# Shaping a nanobody against a phage tail assembly protein

The starting design is a 113-residue nanobody modelled against a largely helical surface of a phage tail assembly protein from Acetobacter orientalis. All structures and binding outcomes here are computed, not measured.

Target sequence: MNSEATVADDLPPTLTIELDPPIEVKGGATYSELNLSEPLSGQVLNAEKHLKGNFGAAELRLYALTLVSQNSGVPMNVLRDYCPIGTLNRAANYLQRFIEAGQGTGAS

Starting nanobody, numbered sequentially along the chain: QVQLQESGGGLVQPGGSLRLSCAASGTGTLSYFLGWYRQAPGKERELVASIIGSGRTNYAESVEGRFTISRDNVKNTLYLQMNSLKPEDTAMYYCRDFWSGSWGQGTQVTVSS

Predicted starting complex, target first:
Amino acid sequence: MNSEATVADDLPPTLTIELDPPIEVKGGATYSELNLSEPLSGQVLNAEKHLKGNFGAAELRLYALTLVSQNSGVPMNVLRDYCPIGTLNRAANYLQRFIEAGQGTGAS
Amino acid sequence: QVQLQESGGGLVQPGGSLRLSCAASGTGTLSYFLGWYRQAPGKERELVASIIGSGRTNYAESVEGRFTISRDNVKNTLYLQMNSLKPEDTAMYYCRDFWSGSWGQGTQVTVSS
Repeated sequence: MNSEATVADDLPPTLTIELDPPIEVKGGATYSELNLSEPLSGQVLNAEKHLKGNFGAAELRLYALTLVSQNSGVPMNVLRDYCPIGTLNRAANYLQRFIEAGQGTGAS
Repeated sequence: QVQLQESGGGLVQPGGSLRLSCAASGTGTLSYFLGWYRQAPGKERELVASIIGSGRTNYAESVEGRFTISRDNVKNTLYLQMNSLKPEDTAMYYCRDFWSGSWGQGTQVTVSS
């Protein structure tokens, strides 16, 4: 019985990435997880502002921080200062899959 | 680590066309943030074209309208279609995965004058 749909649906509609240990901001909130879901179009537009013309690694990091911050609700400075880079990359990679899947090739 | 391999370079007359390919090997796959660079003798490596996850592309002014960057997600391959080639397009062409920071080894494109 291999009659599954032709669309490979290994993209869960939500992803929770646990932060272990939790991020504890001195004098502020504690963040124990990143809750991610399909990005809103405005979140993508804001993140892509960092990727103008010729861009490099710094702009890609800002892109990832901006996208994950807006989608997860975790403040930018918290992700920048406390989130391990591997965790940020995993979050960003998950979100990118929606963006690519939603890309309309016929719009040009 | 992503290891990248370019192919498709060669010798071509002015006005001709070439299609470059870049594939990942090893345990990695190409990210959604990719580019083609070129380096002519005695010059710095310069960005020729880039593509990001949303599908948005960007081109150097000198190649806009003549070159097309594209990505085949099924084959995990990056392409550069180069049309209307000029002698000034002669260079070593490198693919880059911006996410990993990886470079390919390069493929030579020579456009005879």

In the binder's CDR1, Y32 lies against target Q96 and E100, and F33 against target L60, Y63 and Q96. In CDR2, I52 meets target E48, L51 and F55, while binder S54, R56 and N58 supply hydrogen bonds. In CDR3, F98 rests on target F55 and L60, and W99 on target A64, N89 and A92. From the framework, L47 touches target N54, and R71 and N73 engage target E100.

## Candidate 1

Q: What follows from F to Y at position 33, in CDR1?

A: It ranks lower than the start, which remains the incumbent. Binder F33 sits against target L60, Y63 and Q96, whereas the variant cannot be placed reliably. The added hydroxyl may be costly to bury in this partly nonpolar patch.

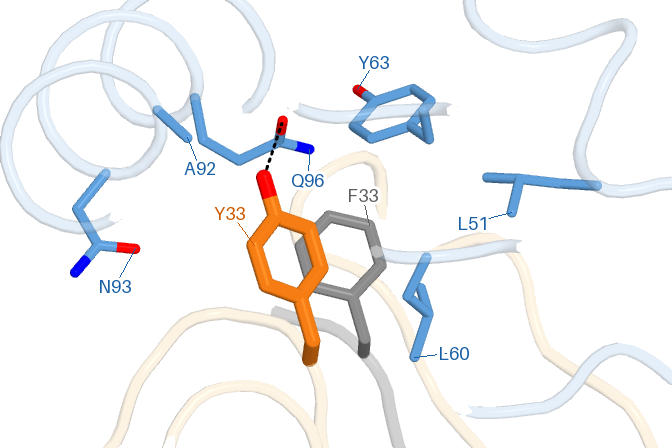
F to Y at position 33, with the old side chain gray, the new one orange, and target residues including L60, Y63 and Q96 blue. These views use one predicted model apiece and draw its polar contacts as dashes; the discussion ignores those that don't recur across predictions.

## Candidate 2

Q: What about Y to K at position 32 with I to P at position 52?

A: The pair is strongly disfavored by the calculation. Binder Y32 covers target Q96 and E100, and binder I52 covers target E48, L51 and F55. No dependable arrangement emerges without them. Proline may distort CDR2, but either mutation could be responsible.

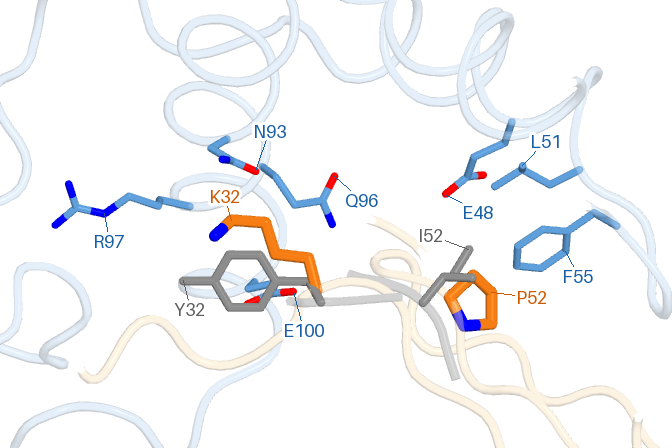
Y to K at position 32 and I to P at position 52, with target E48, L51, F55, Q96 and E100.

## Candidate 3

Q: How does R to Y at position 56, in CDR2, fare?

A: It is computed to be unfavorable. Binder R56 hydrogen-bonds to the backbone of target L51, and the variant's placement is uncertain. A rigid ring may fit this spot poorly; the result does not show that the bond itself is needed.

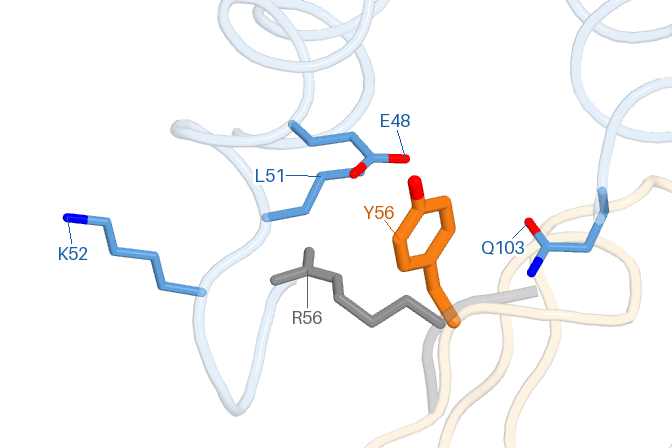
R to Y at position 56, overlaid on the incumbent's pose, with target E48, L51 and K52.

## Candidate 4

Q: And G to D at position 53, in the same loop?

A: This is predicted to be severely damaging. Binder G53 just grazes target Q96, I99 and E100, and the variant finds no convincing fit. Aspartate plausibly crowds the site while bringing negative charge near target E100.

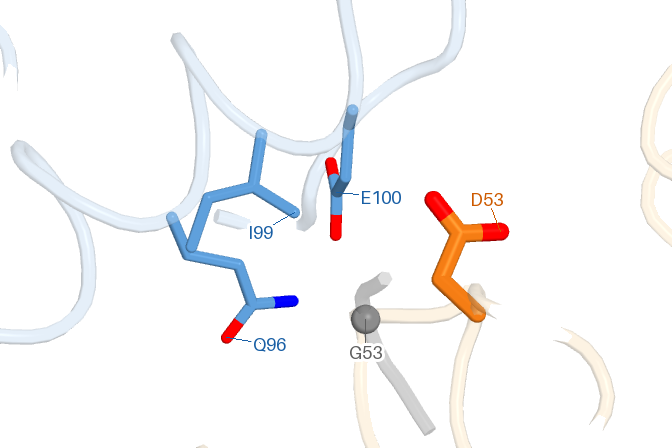
G to D at position 53, with target Q96, I99 and E100.

## Candidate 5

Q: What happens with G to N at position 53 plus W to N at position 99, in CDR3?

A: The candidate ranks far lower, with no trustworthy binding geometry. It adds a side chain at the glycine and removes the large ring lying on target A64, N89 and A92. Crowding and lost packing are both possible causes.

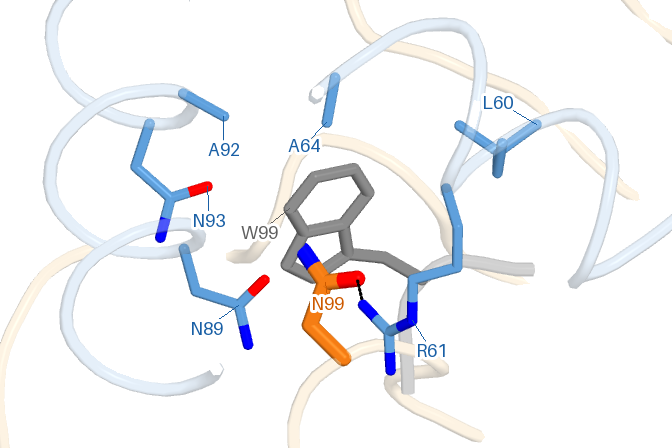
W to N at position 99, with target A64, N89, A92 and N93.

## Candidate 6

Q: What does Y to E at position 32 do alone?

A: It is expected to reduce affinity. The tyrosine leans on target Q96 and E100, while the glutamate variant has no settled position. Repulsion from target E100 is a reasonable inference.

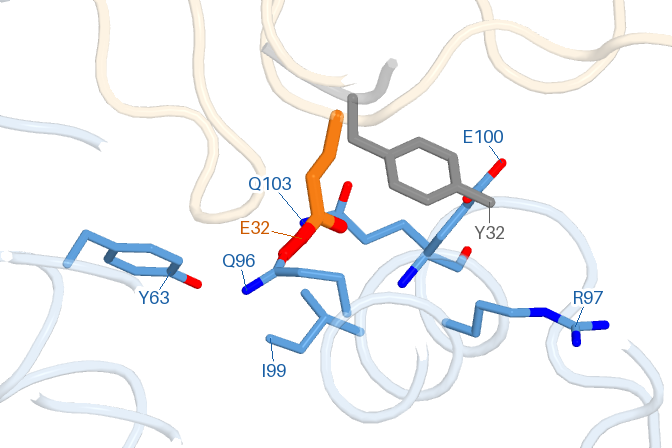
Y to E at position 32, with target Q96, R97 and E100.

## Candidate 7

Q: How about Y to N at position 32 with Y to F at position 59, in CDR2?

A: The pair ranks higher and becomes the incumbent. The nanobody shifts, and its N32 hydrogen-bonds to the backbones of target Q96, I99 and A101 and to the Q96 side chain, as a small neutral amide is well equipped to do. Binder F59 meets target G106, A107 and S108, where Y59 has no lasting partner. Binder S54 trades a backbone hydrogen bond with target Q103 for one with E48. Neither mutation can be credited alone.

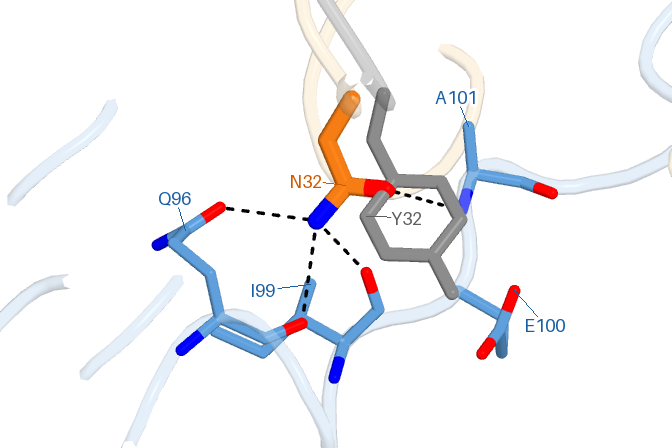
Y to N at position 32, with the old binder overlaid on the new pose beside target Q96, I99, E100 and A101.

## Candidate 8

Q: What comes of N to Y at position 32 with S to T at position 54?

A: It is computed to be highly unfavorable, and no reliable complex forms in the model. The mutations remove the binder's bonding amide and add a methyl beside the hydroxyl that engages target E48. Either could upset the hydrogen bonding.

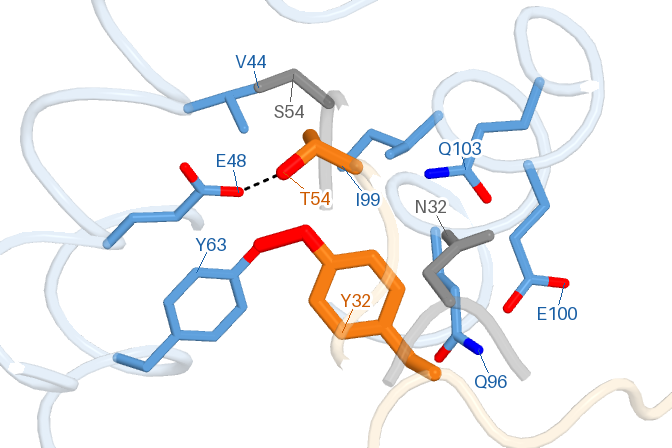
N to Y at position 32 and S to T at position 54, with target E48, Q96, I99 and E100.

## Candidate 9

Q: Where does N to D at position 58, in CDR2, land?

A: It is predicted to be tolerated, ranking about level, so the incumbent stays. Binder N58 only brushes target G53, and D58 holds no regular contact. The new charge probably faces solvent.

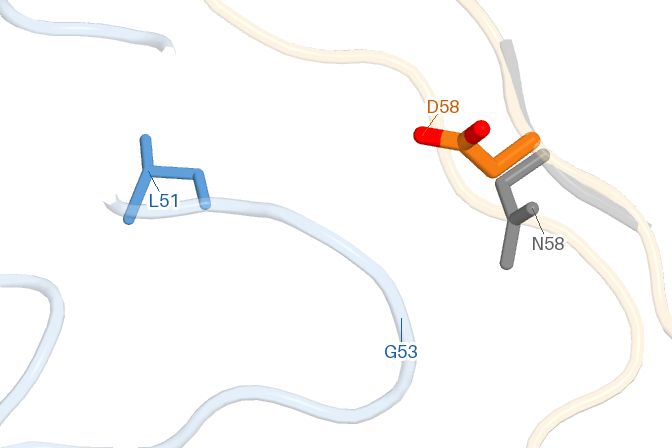
N to D at position 58, with target L51 and G53.

## Candidate 10

Q: What about T to K at position 27, in CDR1, with G to S at position 55, in CDR2?

A: The calculation disfavors them. Binder T27 and G55 skim target E4 and G102, respectively, and neither replacement keeps a partner. The nanobody moves, gaining contacts with target N54 and F55 but losing its S54 hydrogen bonds to target E48 and its T57 contact with target G106. The harm may therefore be indirect.

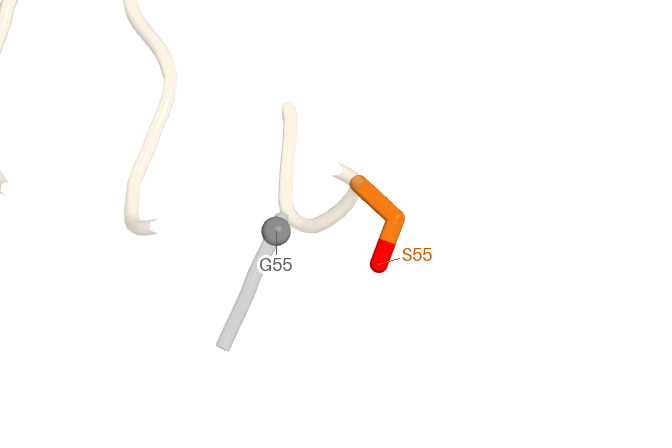
G to S at position 55, with the old binder overlaid on the new pose and no target residue near enough to draw.

## Candidate 11

Q: What is the effect of T to V at position 29, in CDR1?

A: It is predicted to be advantageous and is carried forward. Binder T29 lightly touches target S3 and A5, while V29, with a methyl replacing the hydroxyl, has no persistent contact. Binder I52 gains packing against target E48, but the contacts do not clearly explain the improvement.

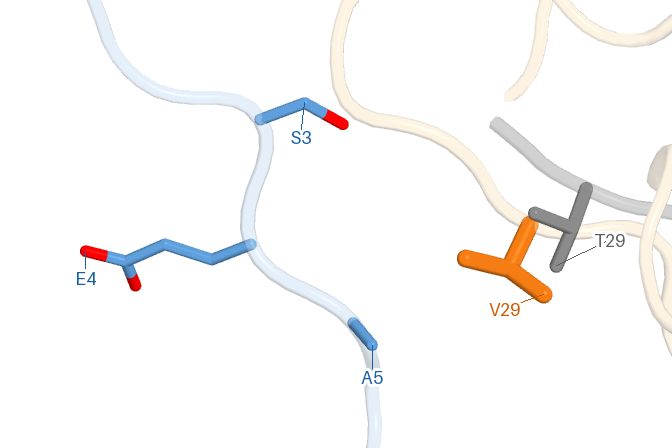
T to V at position 29, with target S3, E4 and A5.

## Candidate 12

Q: How do I to Q at position 51 and S to Y at position 54 fare together?

A: They are expected to reduce affinity sharply, and the variant's placement is unresolved. Binder I51 has only glancing contact with target G102 and G104, while binder S54 bonds to target E48. Tyrosine may be too bulky there, or glutamine may unsettle CDR2.

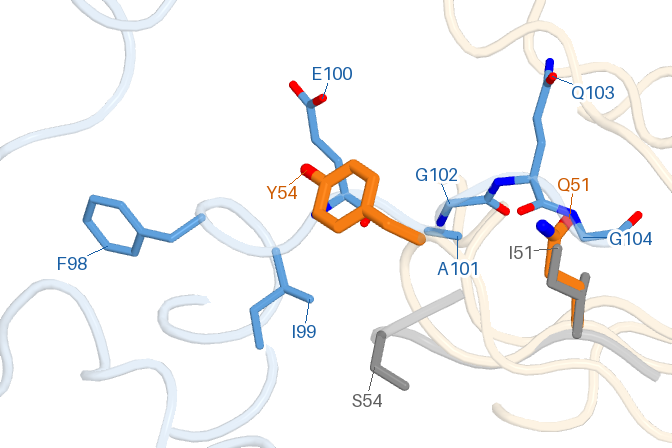
I to Q at position 51 and S to Y at position 54, overlaid on the incumbent's pose, with target F98 through G104.

## Candidate 13

Q: What follows from N to Y at position 32 with W to R at position 99?

A: This ranks far lower. In a shifted pose, binder Y32 rests on target Q96 and E100 without the asparagine's hydrogen bonds. Binder R99 still bonds to target N93 but loses the tryptophan's packing against target L60, Y63, A92 and Q96. Both losses may contribute.

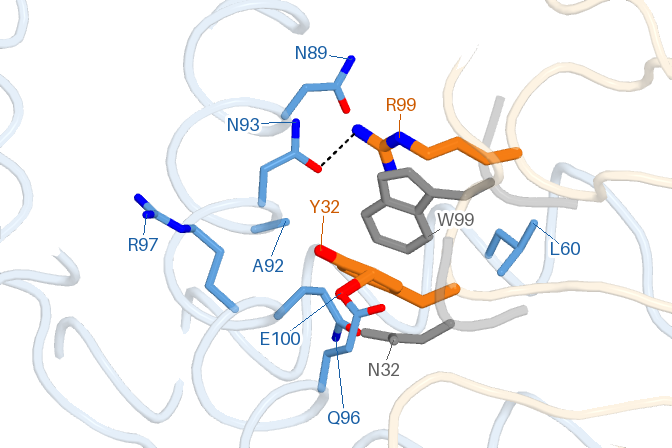
N to Y at position 32 and W to R at position 99, with target L60, N93, Q96 and E100.

## Candidate 14

Q: And N to Y at position 32 with W to Q at position 99?

A: The combination is predicted to be very damaging, with no credible docking. Glutamine can hydrogen-bond but lacks the broad ring that covers target L60, Y63 and A92. Binder N32 is lost too, so the causes remain entangled.

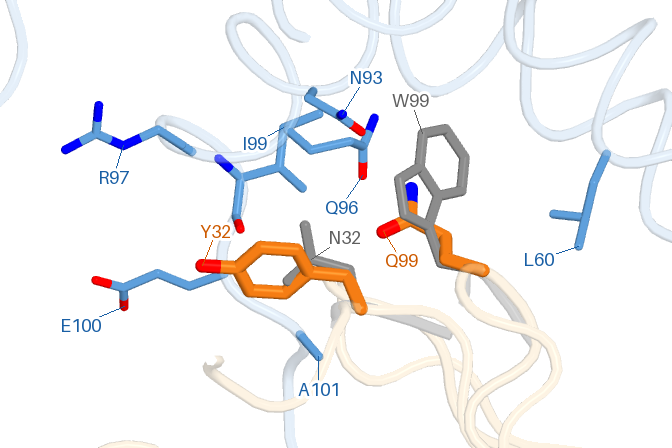
N to Y at position 32 and W to Q at position 99, overlaid on the incumbent's pose, with target L60, N93, Q96 and E100.

## Candidate 15

Q: What does G to F at position 53 do?

A: It is heavily disfavored by the calculation. Binder G53 sits just at the surface of target E48 and I99 through G102, and the variant cannot be positioned with confidence. Since acidic and aromatic replacements both fare badly alone, lack of room is a likely explanation.

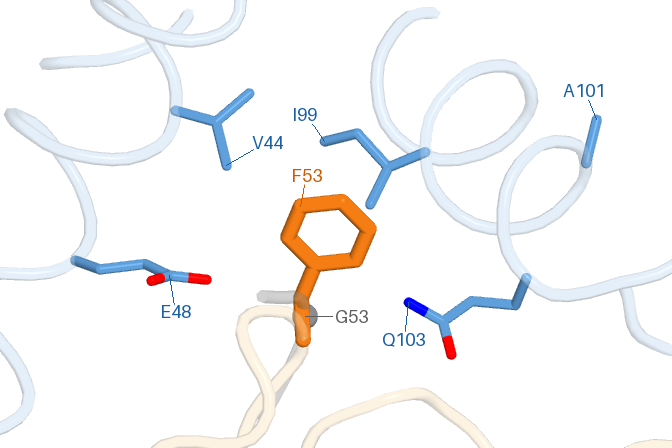
G to F at position 53, with target V44, E48, I99 and A101.

## Candidate 16

Q: What about F to M at position 33 with R to N at position 56?

A: The pair is expected to enhance affinity greatly and becomes the incumbent. The pose shifts. Binder M33 keeps target L51 and Y63 but releases L60 and Q96, and binder N56 gives up the arginine's bond to target L51.

Binder N32 exchanges its bonds to the backbones of target Q96 and I99 for bonds to target E48 and Y63. Binder S31 gains contact with target E100, while binder S54 loses its backbone bond to target E48. Flexible methionine may permit this reseating, though the shorter residue at position 56 could matter as much.

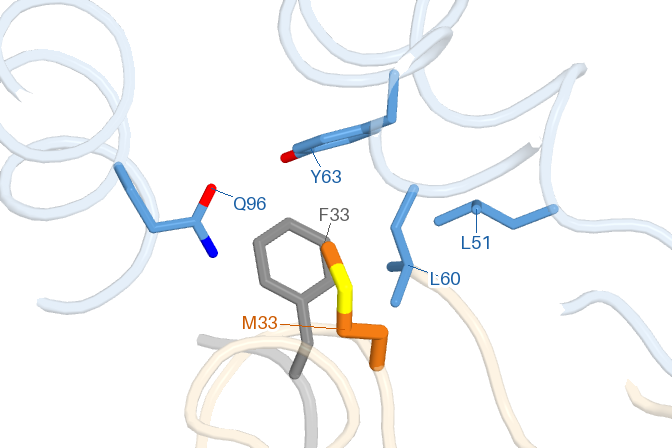
F to M at position 33, with target L51, L60, Y63 and Q96.

## What the target wants

The best design is candidate 16, which ranks far above the start and has a confidently predicted interface. It carries T to V at position 29, Y to N at position 32, F to M at position 33, R to N at position 56 and Y to F at position 59.

Final sequence: QVQLQESGGGLVQPGGSLRLSCAASGTGVLSNMLGWYRQAPGKERELVASIIGSGNTNFAESVEGRFTISRDNVKNTLYLQMNSLKPEDTAMYYCRDFWSGSWGQGTQVTVSS

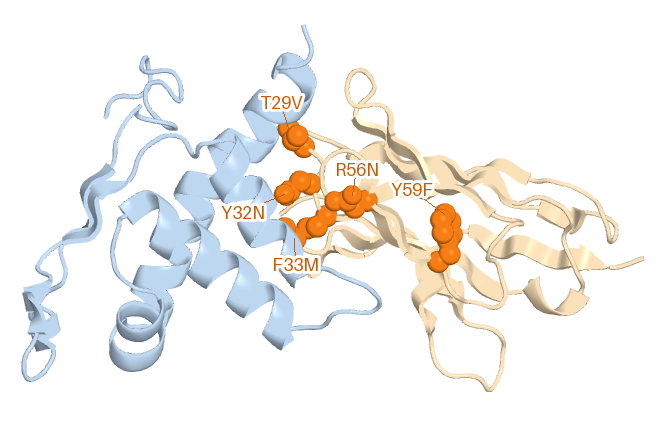
The final complex, with the target pale blue, the binder pale orange and the side chains that differ from the start as orange spheres.

The predictions favor a small neutral amide at binder position 32, hydrogen-bonding to target E48, Y63 and Q96, with nonpolar packing around it. Binder M33 and I52 share target L51, and binder I52 and F98 share target F55. The large ring of binder W99 spans target Y63, A92, N93 and Q96 and bonds to N93. Support for N32, M33, I52 and W99 comes from contacts and paired mutations, so their separate contributions are uncertain.

At the margins, binder V29 and S31 lie against target E100, and binder L47 and N58 meet target N54 and G53, respectively. Binder N56 and F59 are retained but are not among the final steady contacts.

The predictions also favor keeping glycine at binder position 53 and, less certainly, serine at 54. They argue against glutamate at 32, tyrosine at 33 or 56, and trading the ring at 99 for a polar or charged side chain.